The binder, a nanobody, covered a surface made mostly of loops on a thioredoxin domain-containing protein from Bacteroidota, where tryptophans and prolines lay among charged side chains and exposed backbone. All structures and binding outcomes here were computed, not measured.

Target sequence: MSLKESLGKVTIVDFWASWCGPCRRENPNVVALYKELHSKGLNIIGVSLDEDANKWKEAIAKDKLTWNQVSNLKGWQEPIAAQYKVDAIPATFILDASGKVVARDLRGAELRAKIIELLAK

Starting nanobody: QWQLVESGGGLVQAGGSLRLSCTASGFTSRIPANGWYRQTAGNEREWVAFIDEEGDTSYADSVKGRFTISRDNAKNTVYLQMNSLKPEDTAVYYCAAAGLENGRLRAYWGQGTPVTVSS

The two are predicted to dock like this:
Amino acid sequence: MSLKESLGKVTIVDFWASWCGPCRRENPNVVALYKELHSKGLNIIGVSLDEDANKWKEAIAKDKLTWNQVSNLKGWQEPIAAQYKVDAIPATFILDASGKVVARDLRGAELRAKIIELLAK
Amino acid sequence: QWQLVESGGGLVQAGGSLRLSCTASGFTSRIPANGWYRQTAGNEREWVAFIDEEGDTSYADSVKGRFTISRDNAKNTVYLQMNSLKPEDTAVYYCAAAGLENGRLRAYWGQGTPVTVSS
Repeated sequence: MSLKESLGKVTIVDFWASWCGPCRRENPNVVALYKELHSKGLNIIGVSLDEDANKWKEAIAKDKLTWNQVSNLKGWQEPIAAQYKVDAIPATFILDASGKVVARDLRGAELRAKIIELLAK
Repeated sequence: QWQLVESGGGLVQAGGSLRLSCTASGFTSRIPANGWYRQTAGNEREWVAFIDEEGDTSYADSVKGRFTISRDNAKNTVYLQMNSLKPEDTAVYYCAAAGLENGRLRAYWGQGTPVTVSS
């Protein structure tokens, strides 16, 4: 699956891991955002810095992360994380319809507000 | 300042054993090391073993059954017991920690300890 095939009108690329406490605590907020805005053009791509496929899949199921999930299972050596220069998680990137990064590392109400703004154009 | 210091590397014959240690020190010592990686010449660093906050462990397929990661929280030290060593295990071994900074976990790396396994 390519990034281009996963783009919505607005796309969040969300870097996380099953072992990342702060990531797990933010996941319910991301689930709520997806439920509210997916039909309005929001897509999410989860990129995991997990090392163990079973722990990764278990966390996806437990946290109900129903959007596309990818990982090379290389921990901090994840190539996609290197490409985005991610050295701390959770990390979020907001992409426009062309796949251009237009914001990063917003959380909570600021994240929601920015996504709604971008969906309205 | 946060510092990870690896020790225990060296030269060992195939079939032998080594125990690596990684001690976390600095201003805040509550961020435990939680993984081991290794790097051979000309290649990218690769994951070897991980221990989570609850003590659950994971291993790369190439080392399962031979390597054991463990942790001593009182000493802020993570260990890698390496048994049945093979020449393919020759590498510089790095420990890693995920340190909490502004609500995010950031990667921290040691300087590495070389391990050479002779045939």

At the start, CDR3 ran along target D87 to P90 and reached target W19, C20 and P22. CDR2 met target W19, E51, D52 and K55, while framework residues lay against target E51, W76 and Q77. Each variant was made from the working design, meaning the best so far, and compared with it. All swaps were in the binder.

## Variant 1: L105F/A107H

The L105F/A107H variant was a drop, predicted to bind far worse. In CDR3, L105 had nestled against target W19, C20 and P22, and binder A107 against target W76, with their backbones hydrogen-bonded to target I89 and D87, respectively. No reliable pose emerged, so crowding by the new rings was only a possible explanation.

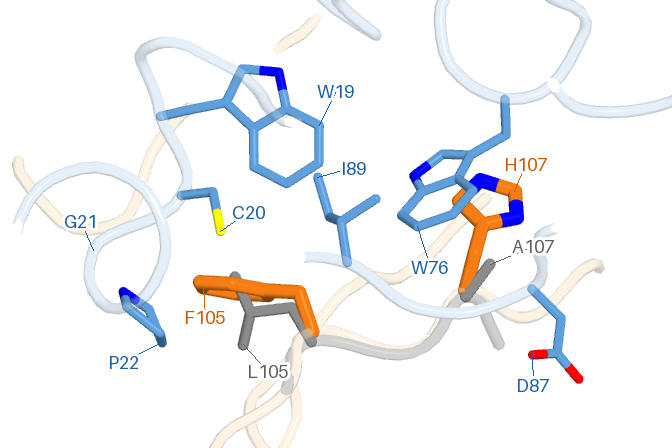
L105F/A107H near target W19, P22 and W76, with old side chains gray, new ones orange and target residues blue. Only one of the repeated predictions is pictured each time, with dashes for its possible hydrogen bonds; the discussion ignores those that don't recur across predictions.

## Variant 2: S58H/L105Y

According to the structural model, S58H/L105Y greatly decreased binding. S58 in CDR2 had hydrogen-bonded to target D52, and binder L105 had fitted beside target W19. Both became bulkier, and the complex could not be placed with confidence, leaving the share of each swap unknown.

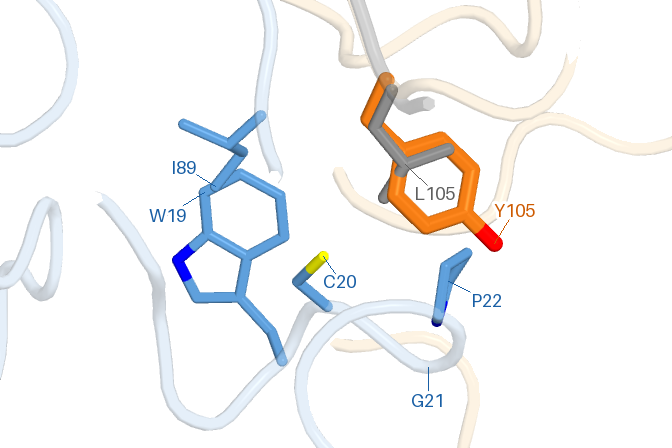
L105Y beside target W19, C20, P22 and I89.

## Variant 3: T57Y/R104W

With T57Y/R104W, the binder was predicted to hold the target less firmly. Its CDR3 R104 had hydrogen-bonded to the backbone of target A88 and P90 and formed a salt bridge with target D105. Tryptophan merely rested on target A88, probably a poor trade for those polar bonds. In CDR2, Y57 lost threonine's faint contact with target K55.

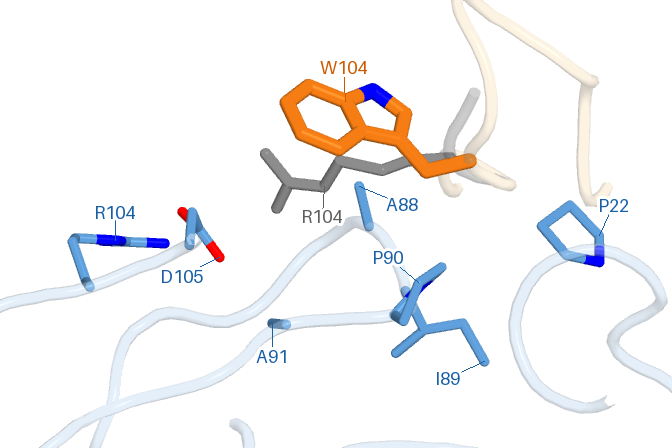
R104W near target A88, I89, P90 and D105.

## Variant 4: A33E/A98G

Think of A33E/A98G as an upgrade to predicted binding. In CDR1, A33 had made no lasting contact, whereas glutamate lay against target W19 and hydrogen-bonded to target W76, despite the nearby negative charge of target E51. In CDR3, G98 still grazed target W76 but no longer W19. Binder R104 lost its salt bridge to target D105. Both swaps entered the working design.

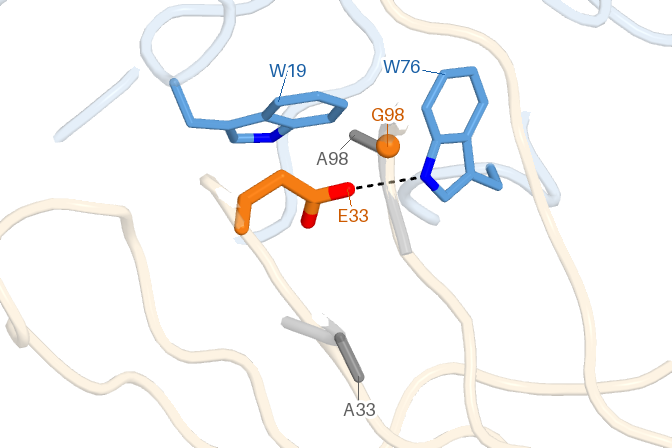
A33E/A98G near target W19 and W76, with the old binder laid onto the new pose.

## Variant 5: R104K/R106L

R104K/R106L was one to drop, with weaker computed binding. Lysine in CDR3 paired with target D105 and kept the hydrogen bond to the backbone of target P90, but lost the one to A88. Binder L106 still touched target A88 but could not replace arginine's salt bridge with target D87. Either loss could have mattered.

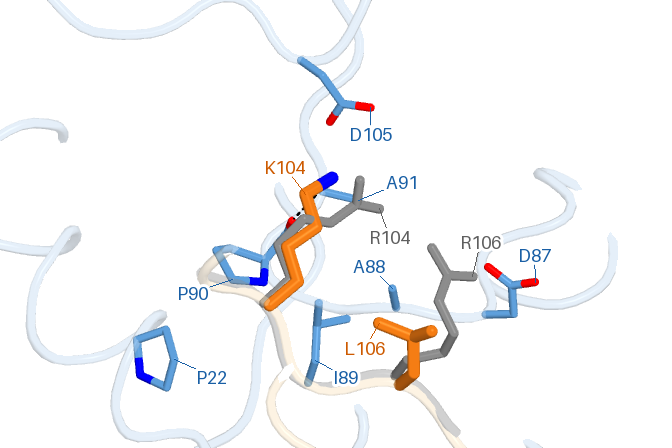
R104K/R106L along target D87, A88, P90 and D105.

## Variant 6: T57E/G103D

In the structural model, T57E/G103D left binding about the same. G103 in CDR3 had only skimmed the target, while aspartate formed salt bridges with target R25 and R107. Binder E57 made no stable contact, though neighbouring D56 paired with target K55. Exposed ion pairs often barely repay the cost of shedding water, which may have applied here. Neither swap was kept.

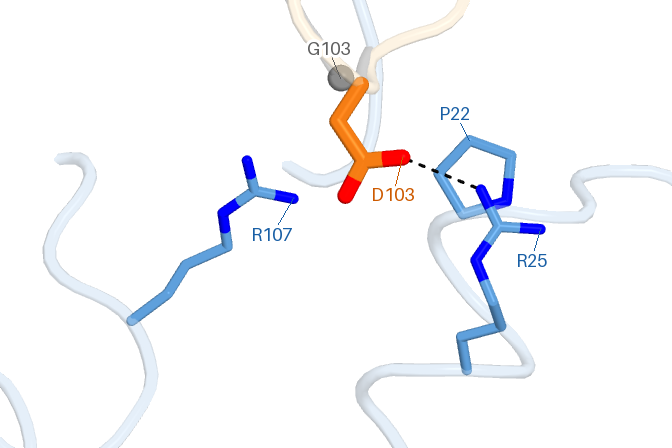
G103D near target P22, R25 and R107.

## Variant 7: E33A/S58T

With E33A/S58T, the modelled binder held the target about as firmly. Binder A33 still touched target W19, losing the hydrogen bond to target W76 but also the like charge near target E51, so those effects may have cancelled. Binder T58 touched target D52 without serine's hydrogen bond. The working design kept E33 and S58.

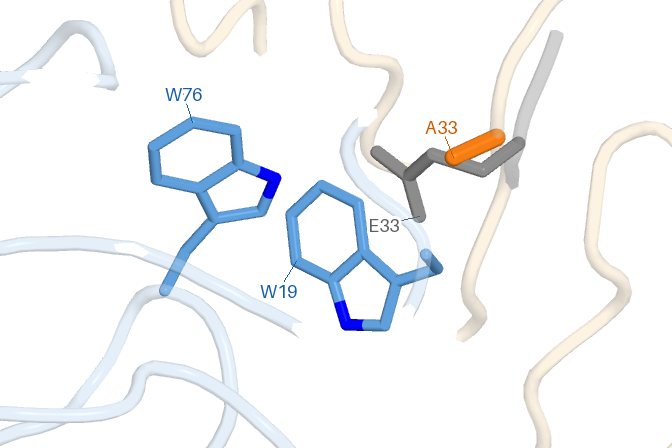
E33A beside target W19 and W76.

## Variant 8: G98V/G103W

G98V/G103W amounted to a large downgrade in predicted binding. Both CDR3 glycines had scarcely met the target. Valine now pressed on target W19 and W76, and tryptophan on target P90 and R107. However, binder E33 lost its hydrogen bond to target W76, and binder R104 its packing on target P90. The added bulk may have displaced useful neighbours or strained the loop.

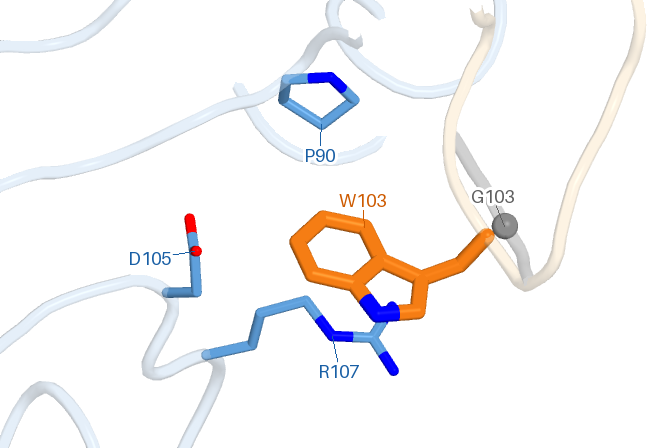
G103W near target P90, D105 and R107.

## Variant 9: F50I/T57Q

The F50I/T57Q variant brought no real gain or loss in predicted binding. F50 in CDR2 had touched target W19 and E51, whereas isoleucine reached only E51, and binder Q57 found no regular partner. Framework W47 gained contacts with target L73 and K74, perhaps offsetting the hydrogen bond lost between binder R104 and target A88. The working design stayed unchanged.

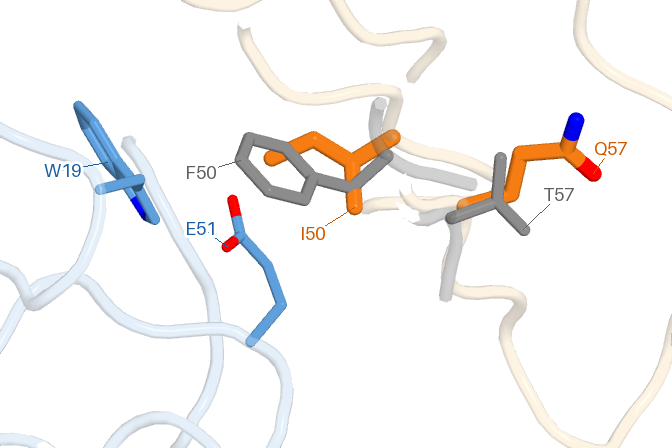
F50I/T57Q with target W19 and E51.

## Variant 10: E33A/L105A

According to the model, E33A/L105A sharply decreased binding. Binder A105 kept the backbone hydrogen bond to target I89 but lost leucine's fit against target W19, C20 and P22, while binder A33 had no persistent contact. Since E33A had been tolerated alongside S58T, the space left by the missing leucine was the likelier cause.

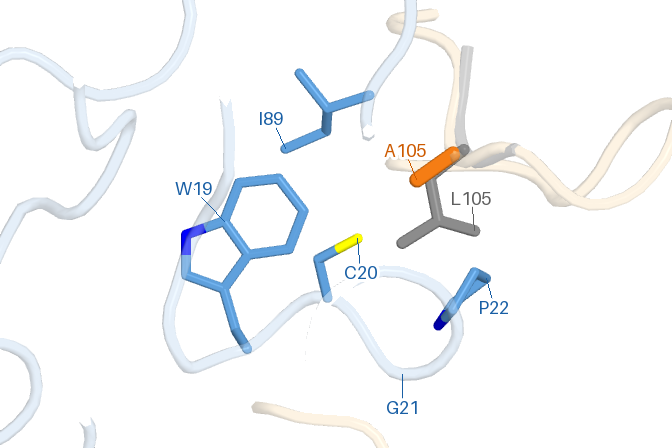
L105A beside target W19, C20, P22 and I89.

## Variant 11: S58N/A96G

With S58N/A96G, the binder was expected to grip less firmly. Asparagine preserved serine's hydrogen bond to target D52. At the base of CDR3, glycine gave up alanine's slight contact with target W76, and binder L105 came away from target P22. A looser loop was plausible, but the contacts gave no clear explanation.

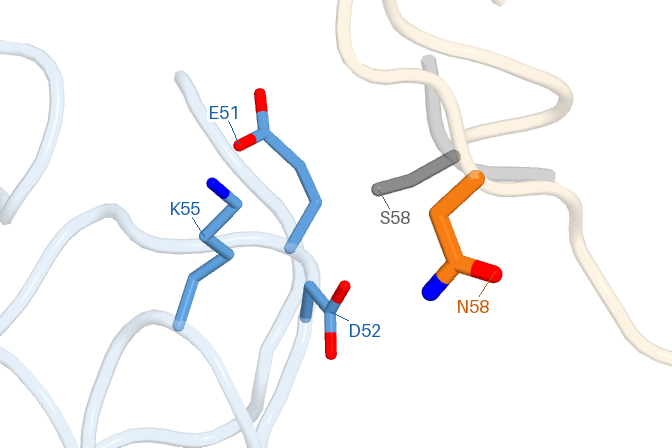
S58N near target E51, D52 and K55.

## Variant 12: L100K/L105Y

Think of L100K/L105Y as a steep downgrade in computed binding. Tyrosine retained contact with target C20 and P22 and the backbone bond to target I89, but no longer lay against target W19. K100 in CDR3 lost leucine's light touch on target P22. Together with the earlier aromatic swaps, this suggested that a ring fitted binder position 105 poorly.

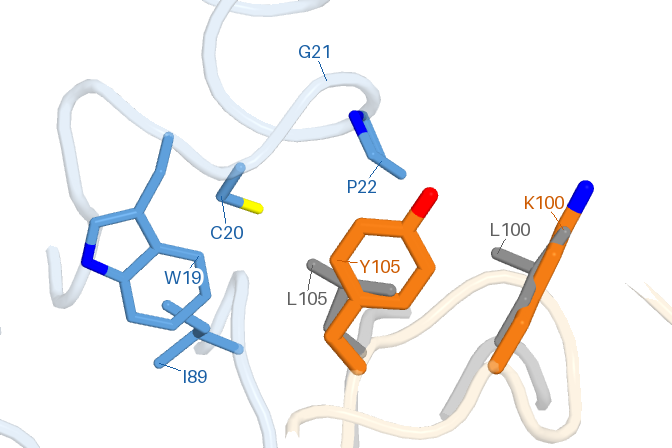
L100K/L105Y near target W19, C20, P22 and I89.

## Variant 13: R106Y/A107N

The R106Y/A107N variant was a drop, modelled as binding far worse. Target D87 lost both its salt bridge to binder position 106 and its backbone hydrogen bond to binder position 107. Tyrosine lay over target D87 and A88, and asparagine hydrogen-bonded to target W76, but the pose shifted and polar contacts in CDR1 and CDR2 broke. The original pair probably helped keep CDR3 aligned.

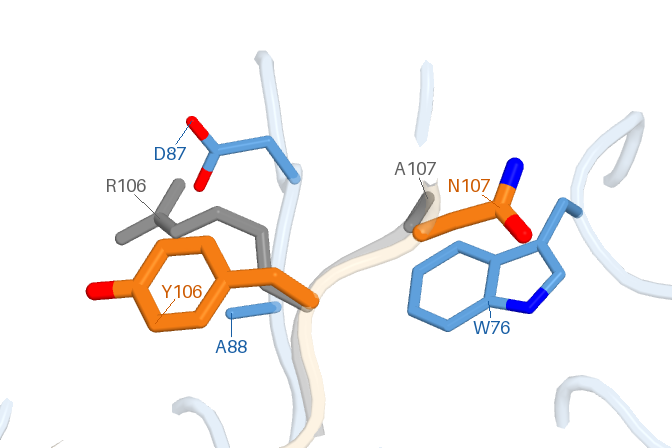
R106Y/A107N beside target W76, D87 and A88.

## Variant 14: L105W/A107F

According to the structural model, L105W/A107F decreased binding by a wide margin. Large aromatics replaced the leucine beside target W19 and the alanine beside target W76. As in variant 1, no trustworthy pose resulted, so a shortage of room could be inferred but not seen.

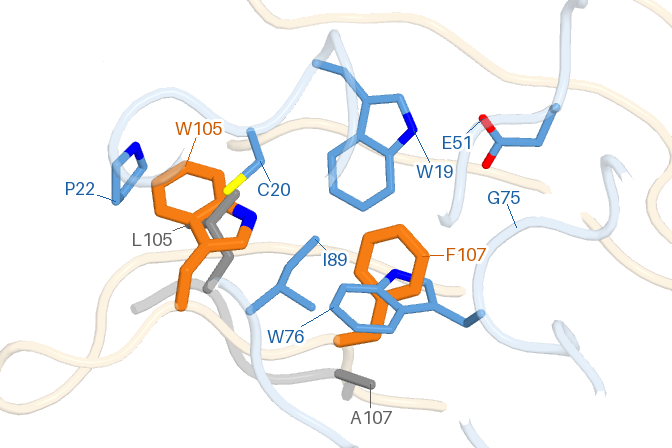
L105W/A107F near target W19, P22 and W76, with the variant laid onto the earlier design's pose.

## Variant 15: P32A/D52Y

With P32A/D52Y, the binder was predicted to hold the target more firmly. Its CDR2 D52 had formed a salt bridge with target K55. Tyrosine instead lay against target W19 and K55 and hydrogen-bonded to target E51, while binder D56 took over the salt bridge. In CDR1, A32 began to brush target W19. The ring and hydroxyl seemed suited to this mixed aromatic and charged patch, though neither swap was tested alone. Both joined the working design.

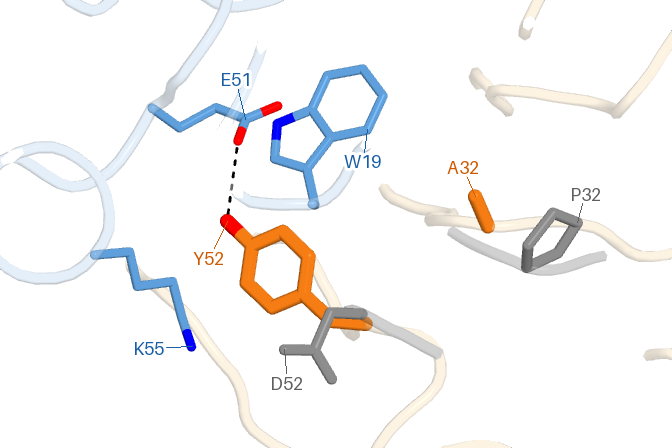
P32A/D52Y near target W19, E51 and K55.

## Variant 16: G98Q/L105F

G98Q/L105F came out as a major downgrade to predicted binding. Glutamine reached target W19 and hydrogen-bonded to target W76, and phenylalanine kept leucine's partners. Yet hydrogen bonds disappeared between binder Y52 and target E51, and between the backbones of binder A107 and target D87. Fitting the larger side chains may have disturbed the surrounding interface.

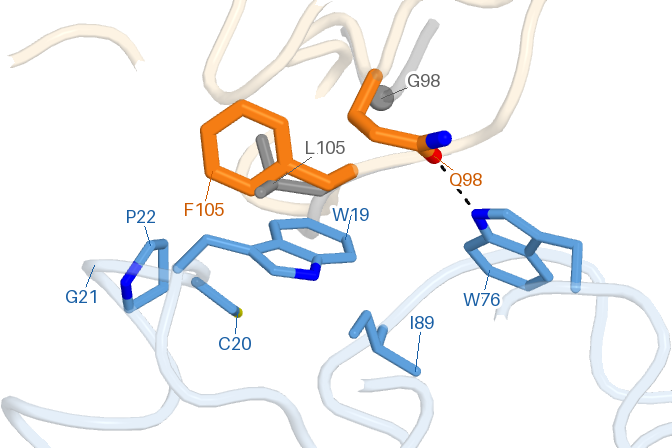
G98Q/L105F beside target W19, C20, P22 and W76.

## Variant 17: G98A/L105E

The G98A/L105E variant was a keeper, predicted to bind better, and became the working design. Alanine, the starting residue at binder position 98, now rested on target W19. Glutamate retained leucine's contacts with target W19, C20, P22 and I89 without forming a salt bridge, so its slim carbon chain may have supplied the fit. Binder A32 and E33 engaged target W19 more fully, and binder L100 settled on target P22, although binder A107 lost its backbone bond to target D87. The credit belonged to the pair.

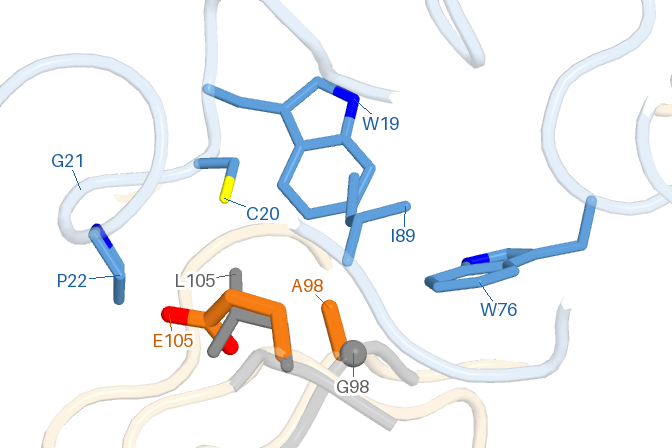
G98A/L105E beside target W19, C20, P22 and W76.

## Variant 18: F50K/R104L

In the model, F50K/R104L decreased binding. Lysine in CDR2 gained a salt bridge with target E51, while binder E33 lost its hydrogen bond to target W19. Leucine in CDR3 still covered target A88, I89 and P90 but could not make arginine's hydrogen bonds to their backbone. That loss was a plausible cause, since every replacement of binder R104 had given up some of this bonding.

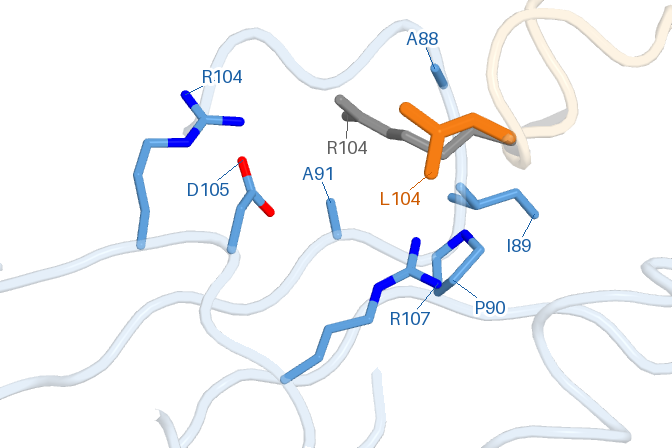
R104L near target A88, I89 and P90.

## The final design and what this target wants

Variant 17 was the overall best, with far better predicted binding than the start, from which it differed by P32A/A33E/D52Y/L105E. Its interface was modelled with confidence.

Final nanobody: QWQLVESGGGLVQAGGSLRLSCTASGFTSRIAENGWYRQTAGNEREWVAFIYEEGDTSYADSVKGRFTISRDNAKNTVYLQMNSLKPEDTAVYYCAAAGLENGRERAYWGQGTPVTVSS

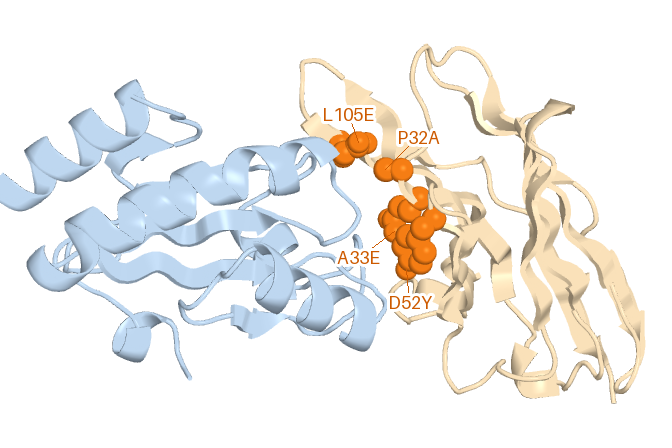
The whole final complex, with the target pale blue, the binder pale orange and side chains that differ from the start as orange spheres.

The predictions favored a close fit around target W19 and W76. Binder A32, E33, Y52, A98 and E105 surrounded the first, while binder E33, Y37, A107 and W109 met the second. Binder position 105 did best with a medium-sized, nonaromatic side chain, glutamate or leucine, position 98 with alanine or glycine, and position 107 with alanine.

They also favored arginine at binder position 104, to bond with the backbone of target A88 and P90, and at 106, to pair with target D87. In CDR2, the best design used Y52 to span target W19, E51 and K55, supported by binder D56 and S58.

The variants to avoid carried aromatics or alanine at binder position 105, larger residues at 98 or 107, or replacements for those arginines, while extra salt bridges at the edge brought no predicted gain. Because swaps always came in pairs, these preferences remained inferences, firmest where several variants agreed.